Tuning a nanobody against a DUF4087 protein

The starting design is a 112-residue nanobody set against strands and loops of its target, a DUF4087 domain-containing protein from Alphaproteobacteria.

Target: MPGLSILFFLLASPLETRCGWLDNPSPANWWLTDRDGEWVLMLQGAHDRNGFIDAPWDTGAGDWVETNGSYGYGCGCFIGSVDPATGWATSVIRVQPLPLAQCRQDPALPPR

Starting design: EVQLVESGGGLVQAGGSLRLSCVASGIAISKLILAWYRQPPGNERDWVATIHRDETFYADSVKGRFTVSRDNAKNTLYLQMNSLEPEDTATYYCWDMRTDIWGQGTLVTVSS

Computed backbone of the complex, before any changes:
């Protein structure tokens, strides 16, 4: 009798979309706050670890609140993955700016 | 209301050491992304170091001489400065990136 071979594949986690407050209060410092927490996209002095630097941003203006010259915050999503143990996004494929109202009206987000 | 208060600055000879403190109130320091900046006399503020969770990042000019750390029980951020040089003379600020709150600053003067 021929044997049945079962091949097991370990699949990578699917990409997620995470939406919330998108912060850039100073050069080279970016993160997103969603209902689950804060996810670092970039910190000054850290090497690129997730592709955020080169990730495309969708067109169509999200609103932006300037708090420090052109730096500040807005509402948006990123498509990628995170590591809760480190608090980092582990991949960033794309950024999608959103209107501020979407974050301001979300009761799961801190108010702004 | 989040507040940050720096202390520990003073006059020190070249080659000496100082430890700066930044005491946070109004929020647990473990929830912040904190940085040290310094402003030399007559110049702009320069980034010195950042702490996020258990990761630390340093400007090249201070690597190996400065160490940032955090004591969550005391709600305090520290900057240990060793092998101080006259070019380290500046007002040192702690900054929370998430809230965009700065401390008042503490002056460090390094004499030859």
């Amino acid at each position: 009798m021929p044997g049945l071979s079962i091949l097991f594949f370990l699949l990578a986690s699917p990409l997620e979309t995470r939406c919330g407050w998108l912060d850039n209060p100073s050069p080279a410092n970016w993160w997103l706050t969603d209902r689950d927490g804060e996810w670092v996209l970039m910190l000054q002095g850290a090497h690129d670890r997730n592709g955020f630097i080169d990730a495309p941003w969708d067109t169509g203006a999200g609103d932006w609140v300037e708090t420090n010259g052109s730096y500040g915050y807005g509402c948006g999503c990123f498509i990628g993955s995170v590591d809760p143990a480190t608090g980092w996004a582990t991949s960033v494929i794309r950024v999608q700016p959103l209107p501020l109202a979407q974050c301001r009206q979300d009761p799961a987000l801190p108010p702004r | 209301e989040v507040q940050l208060v720096e202390s520990g600055g003073g006059l020190v000879q070249a080659g000496g050491s100082l430890r700066l403190s930044c005491v946070a109130s109004g929020i647990a320091i473990s929830k912040l992304i904190l940085a040290w900046y310094r402003q030399p006399p007559g110049n702009e503020r320069d980034w010195v170091a950042t702490i996020h969770r258990d990761e630390t990042f340093y400007a090249d000019s201070v690597k190996g001489r400065f160490t940032v750390s955090r004591d969550n029980a005391k709600n305090t951020l520290y900057l240990q400065m060793n092998s101080l040089e006259p070019e380290d003379t500046a007002t040192y600020y702690c900054w929370d990136m998430r809230t965009d709150i700065w401390g008042q600053g503490t002056l460090v003067t390094v004499s030859s």

Numbering runs sequentially along each chain, not by an antibody scheme. In the binder's CDR2, H52 and F57 lie around target L43, R53 hydrogen-bonds to the target backbone, and E55 pairs with target R49. In CDR3, W95 rests on target P25 and S26, M97 on target W31, and R98 forms a salt bridge with target E38. Framework W47 covers target Q44 and G45. All structures and binding changes here are computed, not measured.

Each round makes one or two swaps in the parent, the best design so far.

Problem 1. Binder W95 rests on target P25 and S26. How would you describe the impact of W95→H?

Solution. Negative, by prediction, so the parent stays. H95 makes no lasting contact, which suggests its smaller ring cannot cover this loop.

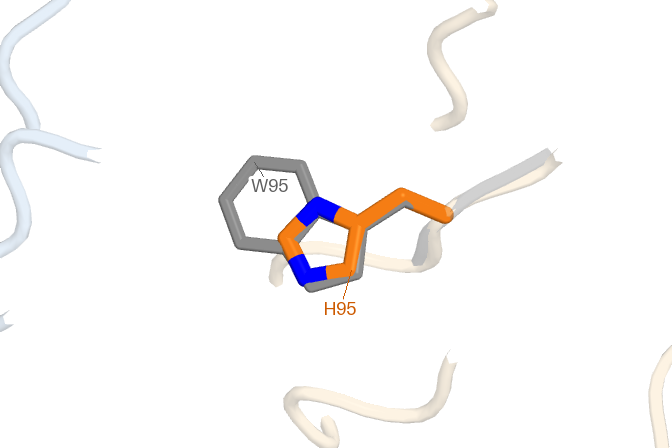
W95→H, with the old binder overlaid on the new pose, the old side chain gray and the new orange; target residues, blue elsewhere, are too distant to draw. The close-ups each come from a single predicted structure, whose polar contacts are dashed; the text follows the consensus of the predictions, so the two can differ.

Problem 2. Binder S30 in CDR1 is off the interface, while M97 touches target N29, W31 and L43. How does S30→D with M97→L compare with the parent?

Solution. It is predicted to outperform the parent and replaces it. L97 keeps target N29 and W31, and D30 stays free. The contacts do not explain the gain, and neither swap can take sole credit.

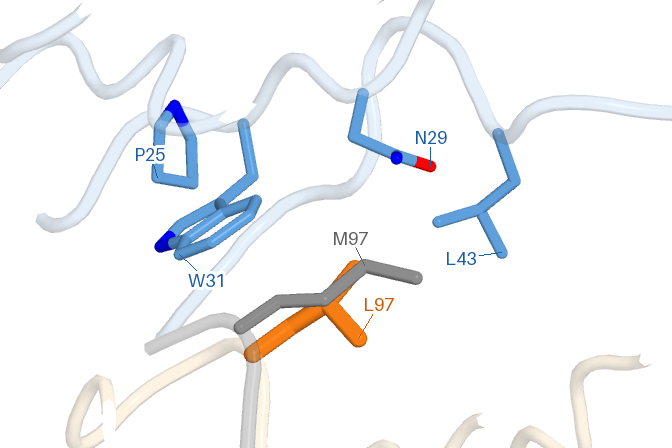
M97→L beside target N29, W31 and L43.

Problem 3. Binder E55 has a salt bridge to target R49 and a hydrogen bond to target W88. Does E55→D help or harm?

Solution. It harms predicted binding greatly and is dropped. No reliable placement of the binder emerges. Aspartate keeps the charge but is probably too short to serve both partners.

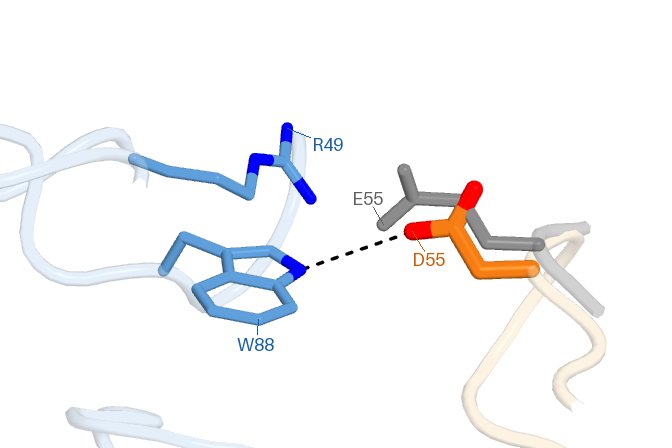
E55→D beside target R49 and W88.

Problem 4. Binder F57 lies against target G45 and A46. What is the impact of F57→M?

Solution. Strongly negative, as modelled, and the parent stands. The binder's position becomes uncertain. A flat ring likely suits this loop of small residues better than a flexible chain.

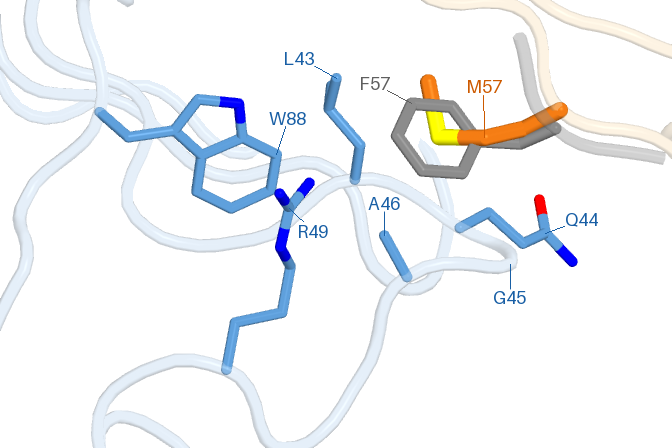
F57→M near target L43, G45 and A46.

Problem 5. Binder H52 touches target L43 and G87. How does H52→R measure up?

Solution. Its predicted affinity falls short, so H52 stays. R52 touches target V40 and G87 and hydrogen-bonds to the backbone of target E38, T86 and G87. However, the binder shifts and its E55 loses both partners, which may cost more than the new bonds repay.

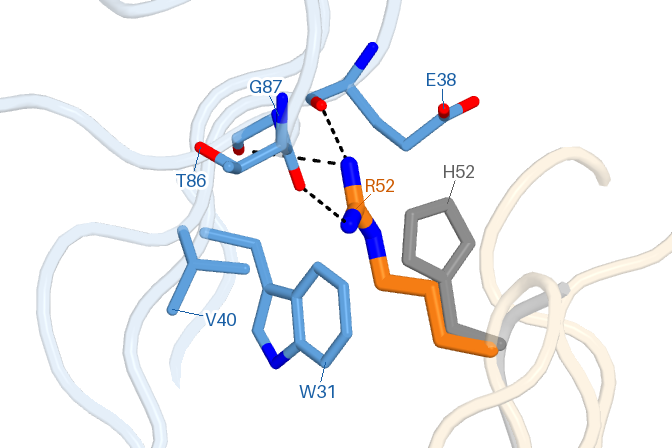
H52→R near target E38, T86 and G87, with the old binder overlaid on the new pose.

Problem 6. Binder D100 in CDR3 has no lasting target contact. Plainly, does D100→G help or harm?

Solution. It helps predicted binding and is carried forward. G100 is also off the interface, so contacts offer no explanation. Removing a charge or freeing the loop might matter.

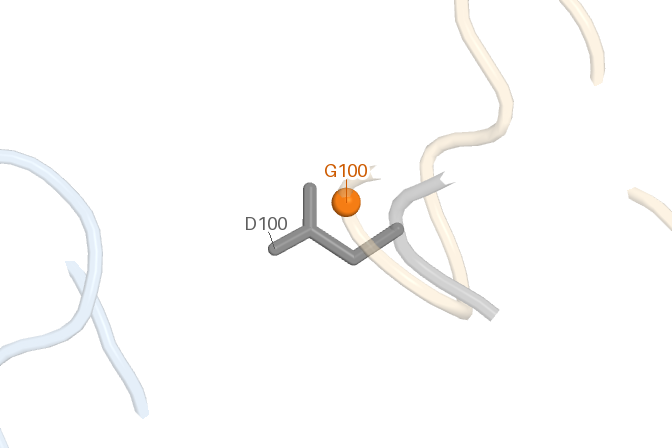
D100→G, with no target residue near enough to draw.

Problem 7. Binder L34 in CDR1 is off the interface, and E55 holds target R49 and W88. What effect do L34→I and E55→D have together?

Solution. The computed effect is strongly negative, and both are discarded. I34 stays off the target, while D55 keeps the salt bridge but loses the bond to target W88. This again suggests that charge alone is insufficient.

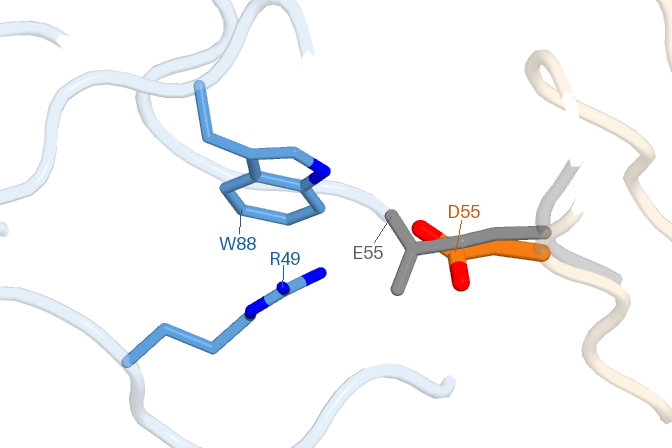
E55→D with target R49 and W88.

Problem 8. Binder L32 in CDR1 makes no regular contact, while H52 meets target V40, L43 and G87. How does L32→S with H52→Y compare?

Solution. It is modelled as the better binder and becomes the parent. Y52 meets the same residues, and S32 none. The larger ring may fill this hydrophobic patch better, though the swaps are not tested separately.

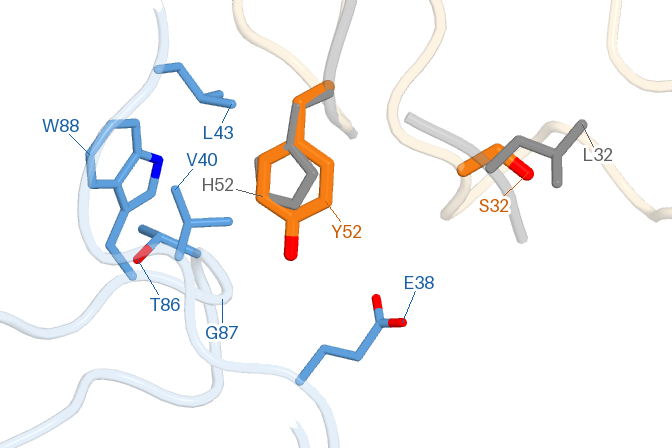
H52→Y and L32→S, with target V40, L43 and G87.

Problem 9. Binder I33 in CDR1 touches target W31, and binder L97 touches target N29 and W31. Do I33→L and L97→N help or harm?

Solution. They harm predicted binding badly, and neither is kept. Both still touch target W31, and N97 adds contact with target E38 and a backbone hydrogen bond with target R112. But the binder shifts, losing some packing at its W47, Y52 and W95. Polar asparagine may suit this aromatic surface poorly, though L33 could share the blame.

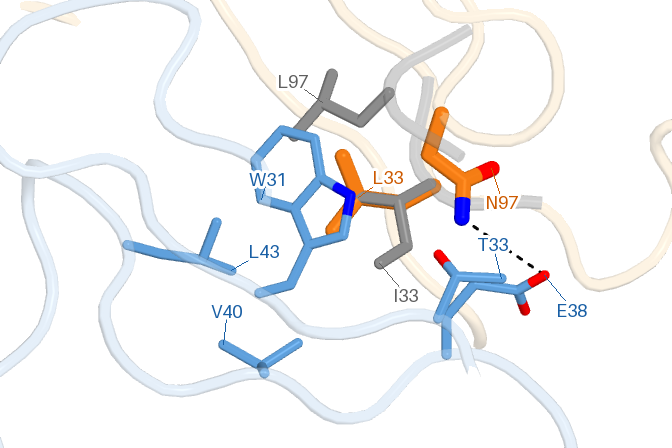
L97→N and I33→L near target W31 and E38, with the old binder overlaid on the new pose.

Problem 10. Binder I33 touches target W31, and binder F57 covers target L43, G45 and A46. How would you describe I33→L with F57→R?

Solution. Strongly negative, by prediction, leaving the parent unchanged. No dependable arrangement is found. Losing the ring is a plausible cause, as in round 4, but L33 may contribute.

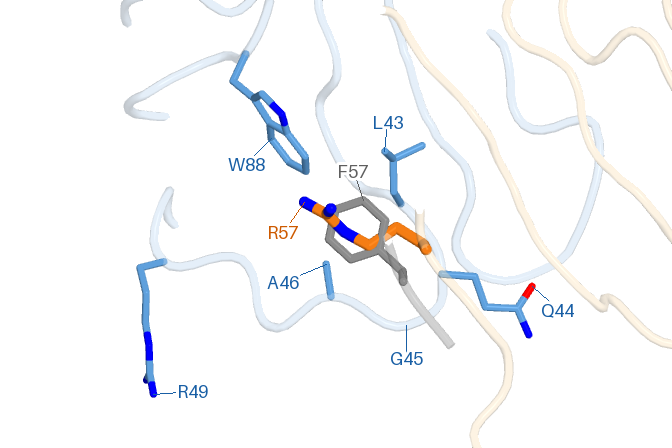
F57→R near target L43, G45, A46 and R49.

Problem 11. Neither binder A28 in CDR1 nor T99 in CDR3 holds a target contact. How does A28→I with T99→R fare against the parent?

Solution. It comes out ahead in predicted affinity, and both swaps stay. Neither new residue engages the target. Binder Y52 gains target W88, while binder Y37 loses a hydrogen bond to target S26 and binder W95 leaves target P25. These changes give no clear explanation.

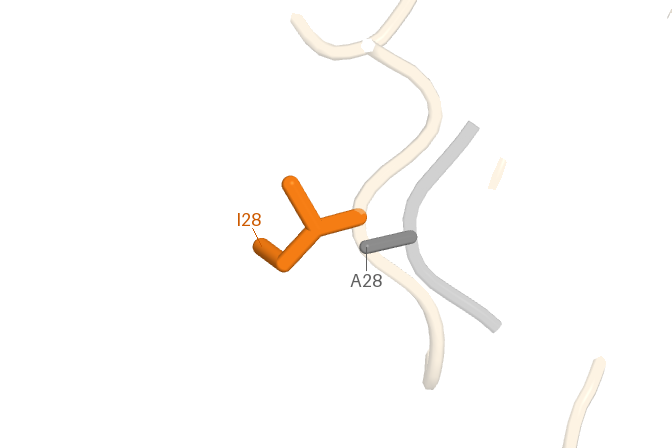
A28→I, with no target residue within drawing range.

Problem 12. Binder L97 sits on target N29 and W31. Does L97→M help or harm?

Solution. Neither, really: predicted binding is about level, and L97 remains. M97 touches the same pair, and binder W95 regains target P25. Either hydrophobic chain seems adequate.

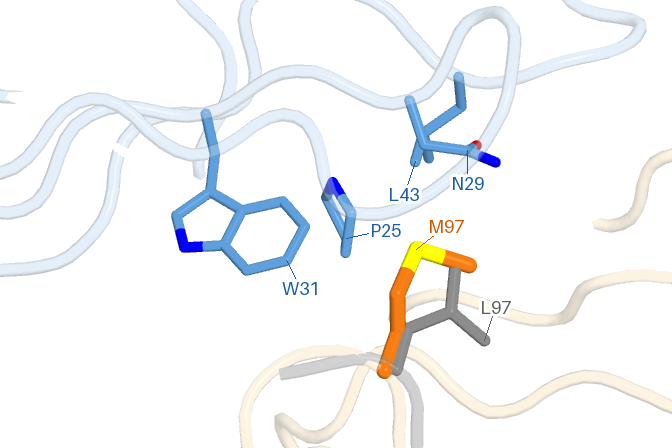
L97→M beside target P25, N29 and W31.

Problem 13. Binder E55 bonds to target R49 and W88, and binder F57 covers target L43, G45 and A46. What is the impact of E55→W with F57→Y?

Solution. Negative, as computed, so the parent holds. Y57 keeps the ring's contacts, while W55 leans on target T86 and W88. That packing probably cannot replace glutamate's polar bonds.

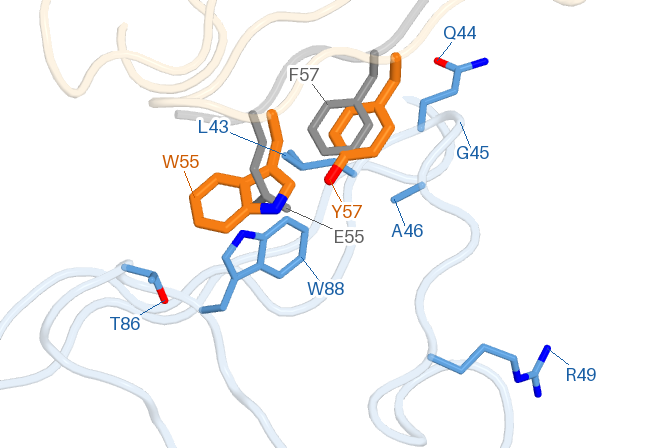
F57→Y and E55→W near target L43, R49, T86 and W88.

Problem 14. Binder R98 now rests against target W31 and E38. How does R98→F compare with the parent?

Solution. It is predicted to bind better and is adopted. F98 keeps both contacts and adds target V40, while binder Y37 and W95 recover target S26 and P25, respectively. Despite the nearby acid, this site appears to reward hydrophobic coverage.

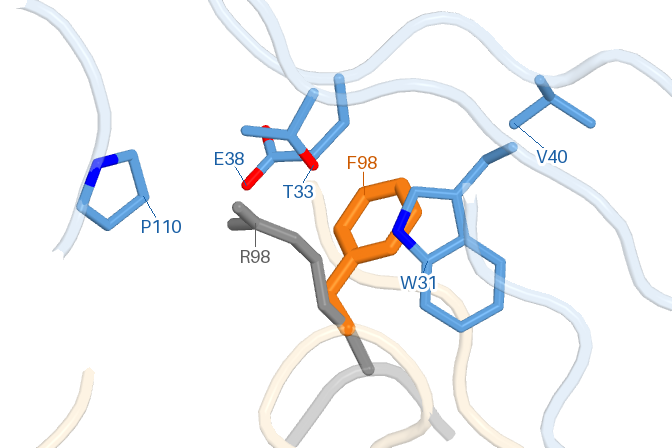
R98→F beside target W31, E38 and V40.

Problem 15. Binder F57 still covers target L43, G45 and A46. Does F57→Y alone help or harm?

Solution. Neither, by prediction, so F57 stays. Y57 keeps target G45 and A46 and trades L43 for a hydrogen bond to target R49, apparently an even exchange. This points to E55→W as the likely liability in round 13.

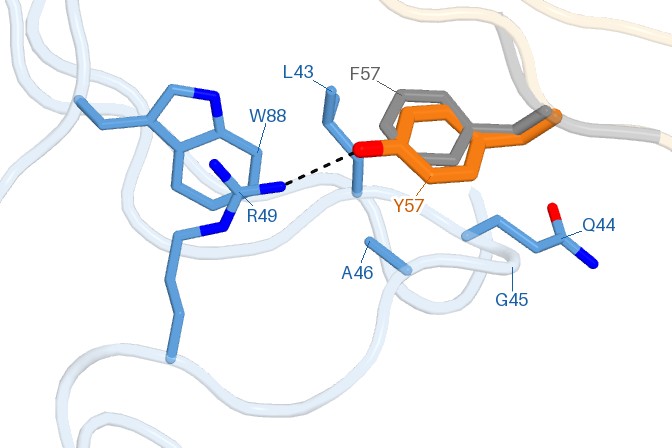
F57→Y near target G45, A46 and R49.

Problem 16. Binder Y52 touches target V40, L43, G87 and W88 and hydrogen-bonds to the G87 backbone. Binder R53 bonds to the backbone of target P84 and A85. What is the impact of Y52→M with R53→W?

Solution. Strongly negative, as modelled, and both are rejected. M52 keeps the packing without the hydrogen bond, W53 finds no lasting partner, and binder I33, Y37 and W95 lose contacts. The lost backbone bonds likely matter, though the blame cannot be divided.

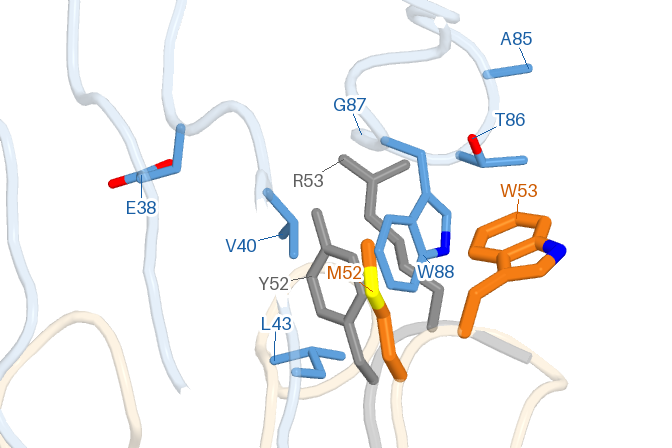
Y52→M and R53→W near target V40, A85, G87 and W88.

The best design comes from round 14 and is predicted to bind far better than the start, with a confidently modelled interface. It carries A28→I, S30→D, L32→S, H52→Y, M97→L, R98→F, T99→R and D100→G.

Final design: EVQLVESGGGLVQAGGSLRLSCVASGIIIDKSILAWYRQPPGNERDWVATIYRDETFYADSVKGRFTVSRDNAKNTLYLQMNSLEPEDTATYYCWDLFRGIWGQGTLVTVSS

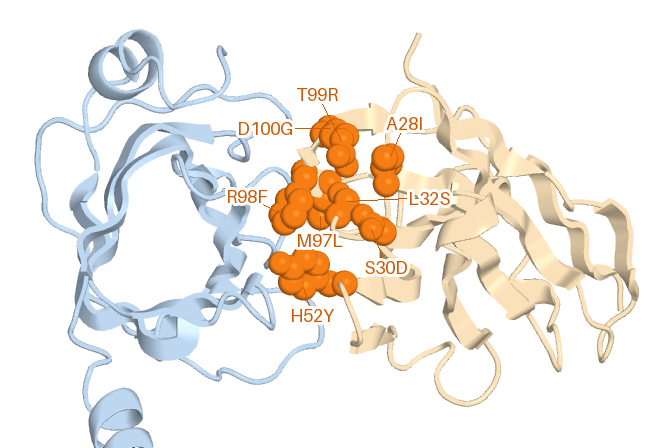
The final complex, with the target pale blue, the binder pale orange and the changed side chains as orange spheres.

The predictions favor hydrophobic cover over target W31, V40 and L43, supplied by binder I33, Y52, F98 and leucine or methionine at 97. Against the target's loops they favor broad rings: binder W95 on target P25 and S26, and phenylalanine or tyrosine at 57 on target G45 and A46, alongside the unchanged binder W47. They also favor keeping the polar anchors, with binder E55 reaching both target R49 and W88, and binder Y52 and R53 bonding to the target backbone.

They argue against shortening E55, shrinking W95, removing the ring at 57 or putting arginine at 52. Paired swaps also cast doubt on asparagine at 97 and leucine at 33.